A minibinder for a DUF1844 domain-containing protein

The target was a DUF1844 domain-containing protein from an Omnitrophica bacterium, possibly a single domain of the full protein. Its binding site combined helical surfaces with a neighboring loop, and the binder was a helical miniprotein of 91 residues.

Target sequence: MKVTFLNYIKSIVMQAMIFLGVSPSPVTSKMEVNLNQAKLLLNTLILLQEKTDGNLTPQESEVLRNAVDELQVKYDEVLRLEEEFGG

Starting binder sequence: SAKEYVRRADAVVKRAQEESGVVTLRASNAILDARVALLDLYRALGSGDQEAKAREALRKMEAFLDALELPPEERERVLGEFKRAIEAAVS

Folding the sequences together gives this model.
Amino acid sequence: MKVTFLNYIKSIVMQAMIFLGVSPSPVTSKMEVNLNQAKLLLNTLILLQEKTDGNLTPQESEVLRNAVDELQVKYDEVLRLEEEFGG
Amino acid sequence: SAKEYVRRADAVVKRAQEESGVVTLRASNAILDARVALLDLYRALGSGDQEAKAREALRKMEAFLDALELPPEERERVLGEFKRAIEAAVS
């Protein structure tokens, strides 16, 4: 994968999806949840949003904003699933 | 119990993703949609809403299986297993 800002954001999103248990772990091949790590990655994207403010192309800014918004929604949904379905 | 059958349907969904090996944002979004629909059914068991929630869960499962692009025979097998669990849950 070529190192670009968009590819970097995509990699963080994919890692977060693994910790949200919606993609199999590449290590275990199982769907496993780690909400603490998923939240850390979401907060990392939010930090990037703040630190890159005014320094992104319109496309880069939109992709990052969508990633933050979508991961926040998914995090909240997975939290509900874990509370109701449990482990 | 009815709730246990919904949990079995959830296990079918997770196993299908694990066995397919498909790792895409489309599949990840679709599995979450399906699992949220199952949670909605889980909460609606015993109510007048359970049939509508079961239909929505089935619709989301079909979209999820399409995202996995399974061979037709495997798709039918997995969908059949899911349907049997849902039917048991709402019986």

One end of the site was the target loop carrying Val22, Ser23, Pro24 and Met31. The other was a target helix presenting nonpolar Leu81 and Phe85 among charged Lys74, Glu77, Arg80 and Glu84. The binder laid its first two helices across both regions. All structures here were modeled and all effects on binding estimated from them, without experimental testing. Each variant was compared with its parent, the best design up to that point.

With L32S, computed binding went down. Leu32, in the binder's second helix, had rested against target Val22 and Lys74, bridging loop and helix. The variant could not be placed reliably on the target, but serine was probably too short and polar to fill that space. Leucine stayed.

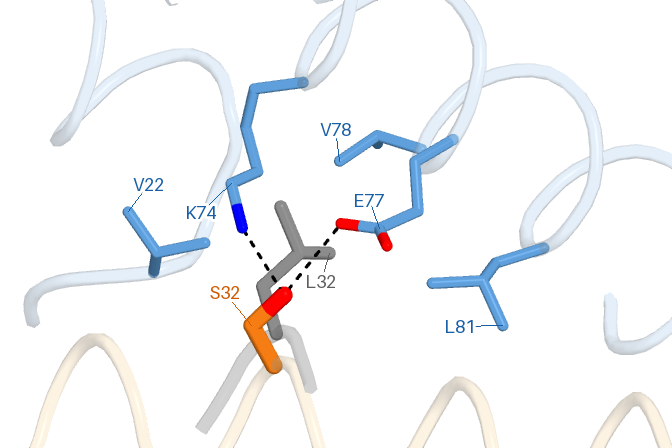
L32S near target Val22, Lys74 and Leu81, with the old side chain in gray, the new one in orange and target residues in blue. Only one of the repeated predictions is pictured each time, with dashes for its possible hydrogen bonds; the text follows the consensus of the predictions, so the two can differ.

Y42L left predicted affinity about the same. Tyr42, in the binder's second helix, had lain against target Phe85, whereas leucine only grazed Glu84 and Phe85. Binder Val23 gained a contact with target Pro24, while some first-helix contacts disappeared. The aromatic ring seemed dispensable, but the parent was kept.

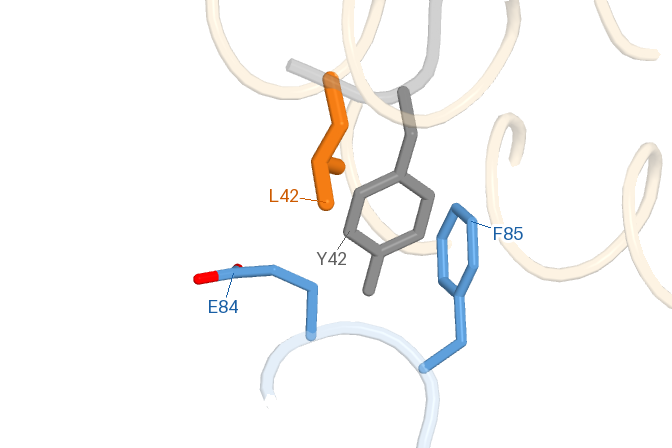
Y42L beside target Glu84 and Phe85.

L32K+R43G was expected to hurt binding. It removed both the binder's leucine against target Val22 and Lys74 and its Arg43, which had formed a salt bridge with target Glu84 while sitting near the like-charged Arg80. No dependable bound arrangement emerged, and the pair was dropped. Losing leucine had been costly before, but the two effects could not be separated.

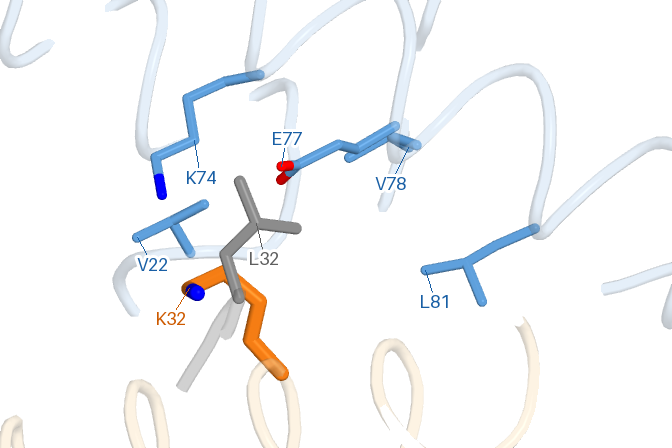
L32K among target Val22, Lys74, Glu77, Val78 and Leu81.

For K14A, predicted affinity was lower. Lys14, in the binder's first helix, had only brushed target Met31, and the variant's placement was uncertain, so the contacts did not explain the loss. Lysine was retained.

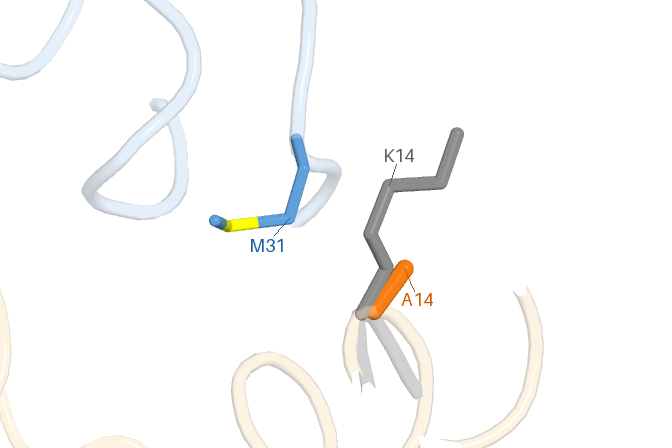
K14A near target Met31, with the variant overlaid on the parent's pose.

With I31H+Y42K, computed binding went up. In the binder's second helix, position 31 traded contact with target Val22 for contact with Met31. Binder Lys42 still lay against target Phe85 and added a hydrogen bond to the Glu84 backbone, which binder Arg7 ceased to make. Binder Gln17 also gained a hydrogen bond to the backbone of target Val22. Lysine plausibly suited its spot because its hydrocarbon stem can cover a ring while its amino group reaches a carbonyl, although neither change was tested alone. This variant became the parent.

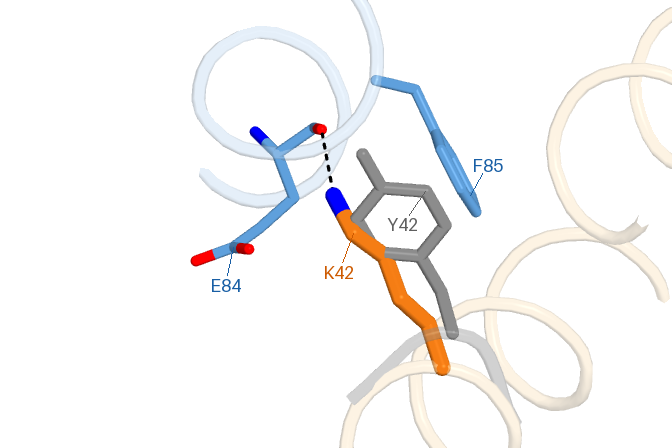
Y42K beside target Glu84 and Phe85.

S28I+R35I gave a much lower predicted affinity. In the binder's second helix, Ser28 had nestled against target Val22, hydrogen bonding to its backbone and to Ser23, while binder Arg35 had leaned on target Leu81. Isoleucine's branched side chain offers neither serine's hydroxyl nor arginine's reach. Either loss could have mattered, and no reliable complex was obtained. Both changes were discarded.

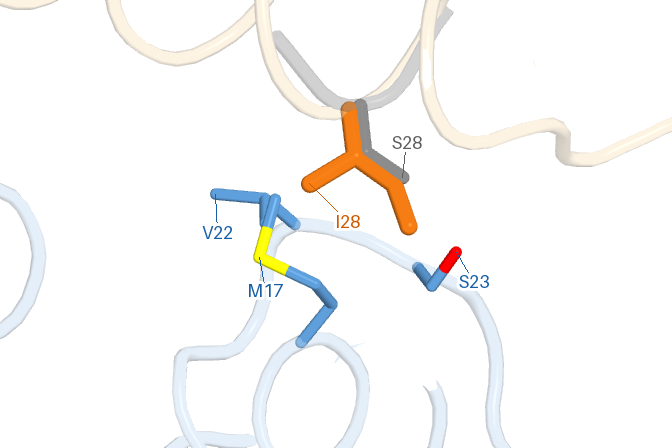
S28I near target Met17, Val22 and Ser23, with the variant overlaid on the parent's pose.

Computed binding went down with Q17Y+S28M. Tyr17, in the binder's first helix, touched target Ser23, Pro24 and Met31, and binder Met28 spread over target Met14, Met17, Val22 and Ser23. Both positions, however, lost their hydrogen bonds to the target loop. Broader contact apparently did not make up for a poorer local fit, and the parent stood.

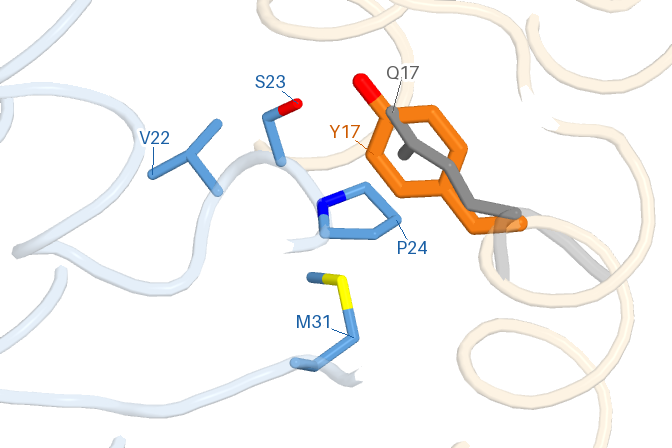
Q17Y beside target Val22, Ser23, Pro24 and Met31.

R35L+R43K was expected to hurt binding greatly. It replaced the binder arginines that had contacted target Leu81 and paired with target Glu84. Leucine is nonpolar and lysine keeps the positive charge, yet the variant had no trustworthy placement. Arginine's length or its broad charged tip may have mattered at either position. Both arginines stayed.

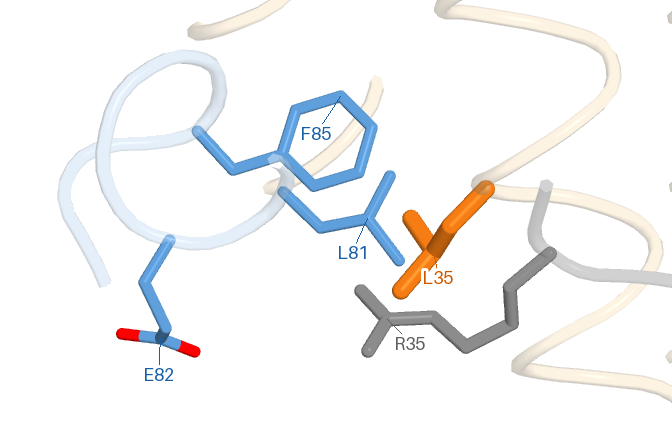
R35L near target Leu81, Glu82 and Phe85.

Predicted affinity was lower with A85L. This position, in the binder's fourth helix, had no consistent contact with the target before or after, so the interface offered no explanation. The larger side chain may have disturbed the binder's own fold, and it was not kept.

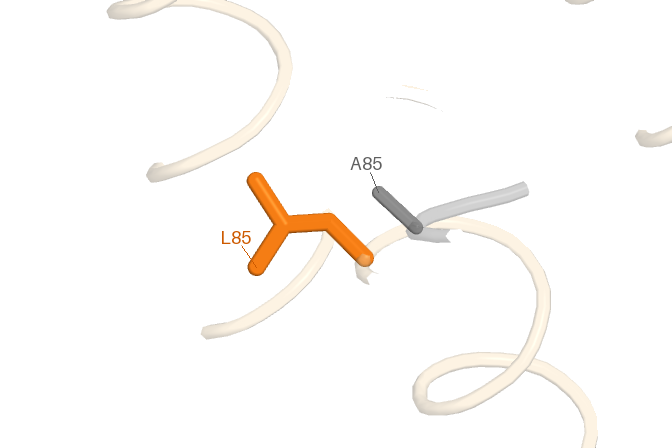
A85L, with no target residue close enough to be drawn.

Q17A left computed binding essentially unchanged. Binder Ala17 still touched target Met31 but gave up Pro24 and the hydrogen bond to the Val22 backbone. Binder His31 now bonded to that backbone instead, which may have compensated. The parent kept its glutamine.

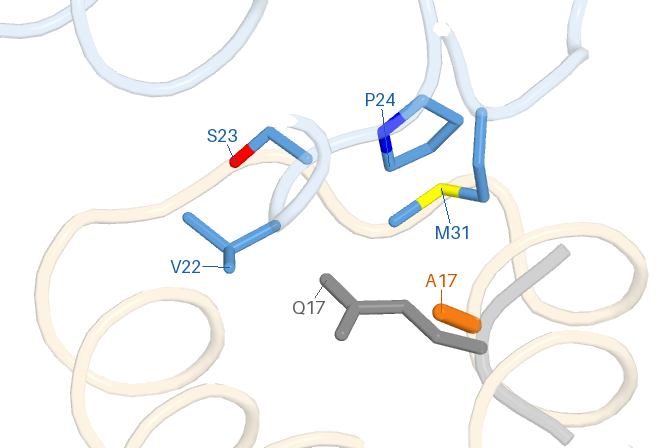
Q17A beside target Val22, Ser23, Pro24 and Met31.

With S28Y, computed binding went down sharply. Tyrosine reached target Val22, Ser23, Pro24 and Met31, but serine's hydrogen bonds vanished and the binder shifted on the target. Binder Gln17 lost its bond to the target Val22 backbone, while binder Lys14 left target Met31 for the Gly87 backbone. This single change suggested that position 28 had little room for a large ring. Serine was retained.

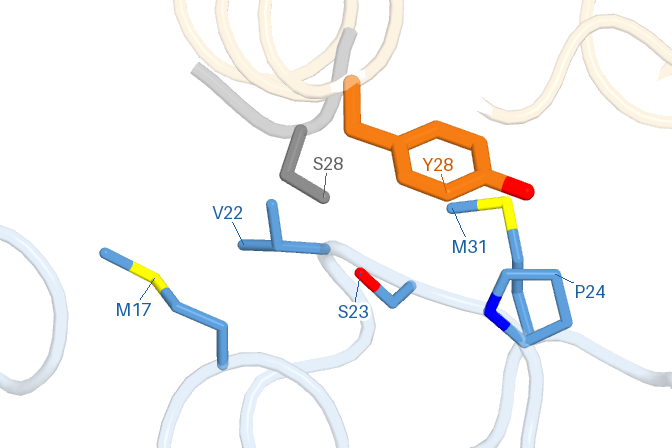
S28Y among target Met17, Val22, Ser23, Pro24 and Met31.

Q17H gave a much higher predicted affinity. Like glutamine, histidine lay against target Pro24 and Met31, though without the hydrogen bond to Val22. Elsewhere, binder Val23 met target Met14, binder Lys14 exchanged target Met31 for a hydrogen bond to the Gly87 backbone, and binder Asn29 lost its bond to target Lys74. A compact, flat ring may have fitted the proline and methionine especially well, but the contacts did not fully explain so large a gain. This variant became the parent.

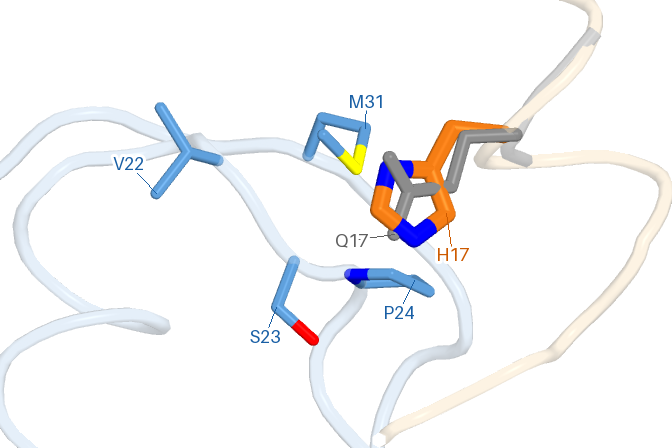
Q17H beside target Val22, Ser23, Pro24 and Met31.

H17V sent computed binding far down. Valine touched the same target residues, Pro24 and Met31, but binder Val23 lost target Met14. New contacts elsewhere, including the restored bond from binder Asn29 to target Lys74, did not rescue it. Shape at position 17 seemed to matter more than simply reaching those partners, and histidine stayed.

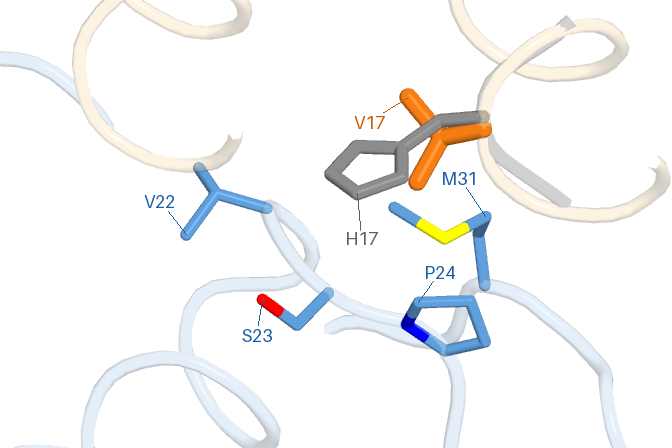
H17V beside target Val22, Ser23, Pro24 and Met31.

For V22W, predicted affinity was much lower. The binder's own Val22, in the loop between its first two helices, had only skimmed target Ser23 and Pro24, and tryptophan merely skimmed Pro24. Such faint contacts did not account for the drop, although the bulky ring might have strained the binder's loop. The change was discarded.

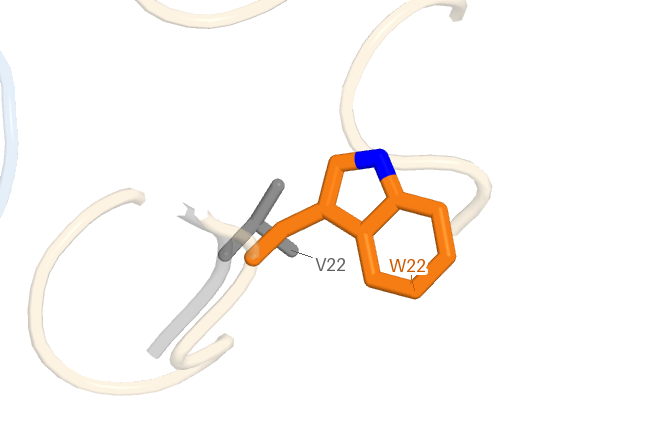
V22W, with no target residue close enough to be drawn.

L32P was expected to hurt binding severely. The binder again lost the leucine that bridged target Val22 and Lys74, and the complex could not be modeled with confidence. Proline also lacks the backbone amide hydrogen that a helix relies on, so it probably distorted the second helix as well. Leucine remained.

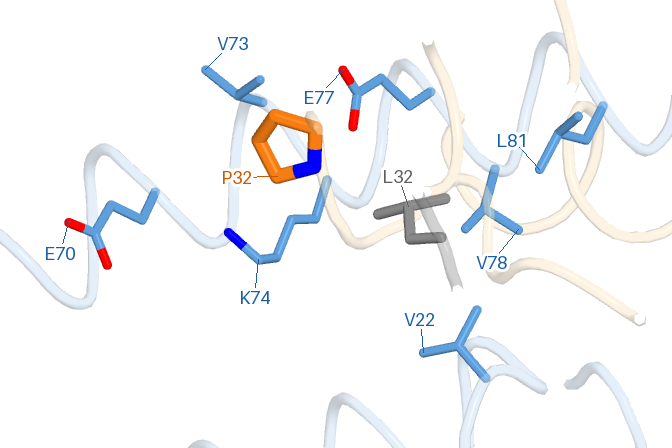
L32P near target Val22, Lys74, Glu77 and Leu81, with the variant overlaid on the parent's pose.

Computed binding went down with H31D. In this parent, binder His31 rested on target Val22, as did aspartate in the variant. Binder His17 gained a hydrogen bond to that valine's backbone, while binder Lys14 returned from target Gly87 to Met31. A negative charge may have been poorly accommodated beside a nonpolar side chain and backbone carbonyls. Histidine was kept.

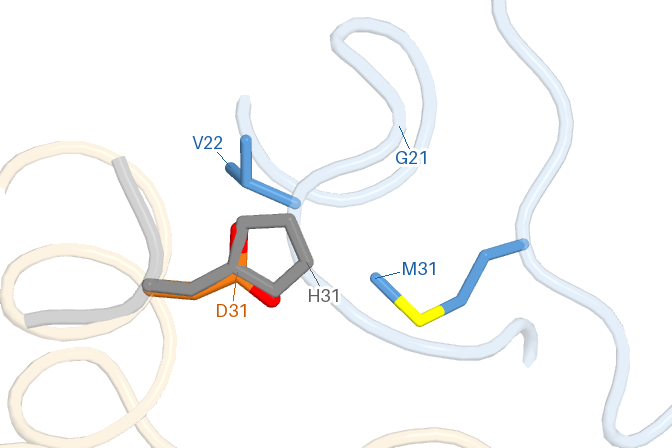
H31D near target Gly21, Val22 and Met31.

E18I+R35Y had a far lower predicted affinity. In the binder's first helix, Ile18 kept contact with target Lys30 and Met31 and added Pro24, but lost glutamate's hydrogen bond to the Met31 backbone. Binder Tyr35 touched target Phe85 as well as Leu81. Meanwhile, binder Lys42 lost the salt bridge it made with target Glu84 in this parent, and binder Lys14 lost its bond to target Gly87. The polar losses may have outweighed the extra nonpolar contact, though neither change could be blamed alone. The pair was dropped.

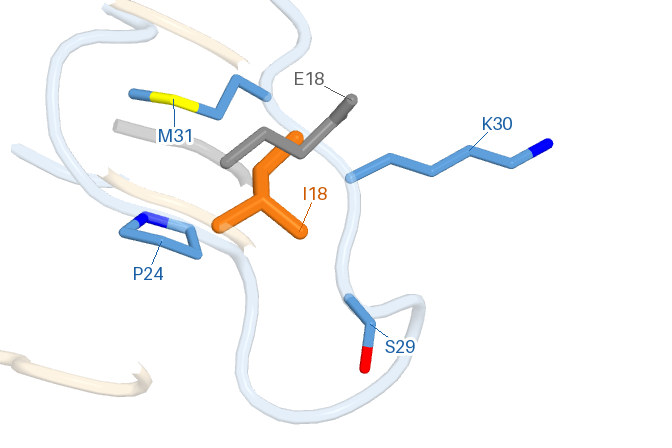
E18I near target Pro24, Ser29, Lys30 and Met31.

The best design overall carried Q17H+I31H+Y42K, and its predicted affinity was far higher than that of the starting binder, with a confidently modeled interface.

Final binder sequence: SAKEYVRRADAVVKRAHEESGVVTLRASNAHLDARVALLDLKRALGSGDQEAKAREALRKMEAFLDALELPPEERERVLGEFKRAIEAAVS

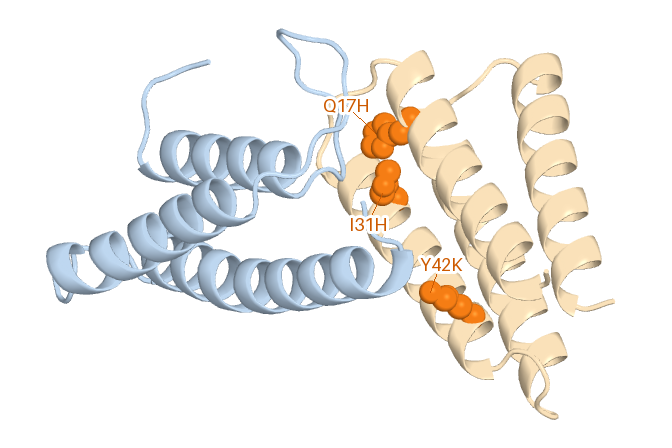
The whole final complex, with the target in pale blue, the binder in pale orange and the side chains that differ from the start as orange spheres.

At the target loop, the predictions favored compact binder side chains with some polar character: histidine at 17 against target Pro24 and Met31, a small serine at 28 hydrogen bonding to the target Val22 backbone, and histidine over aspartate at 31. Binder Glu18 added a bond to the target Met31 backbone. In the middle of the site, they favored a nonpolar, helix-compatible leucine at binder position 32, spanning target Val22 and Lys74.

Along the target helix, the favored design covered Leu81 and Phe85 with residues including binder Val6, Leu38 and Leu39. It also used the binder's long, positive Arg35, Lys42 and Arg43 to lie over that surface or pair with target Glu84, although the support for those three came from paired changes. The predictions argued against bulk at binder positions 22, 28 and 85, serine or proline at 32, valine at 17 and alanine at 14. Variants that gave up hydrogen bonds at 18 or 28 for broader contact also had lower predicted affinity, so touching more of this target was not enough to improve a design.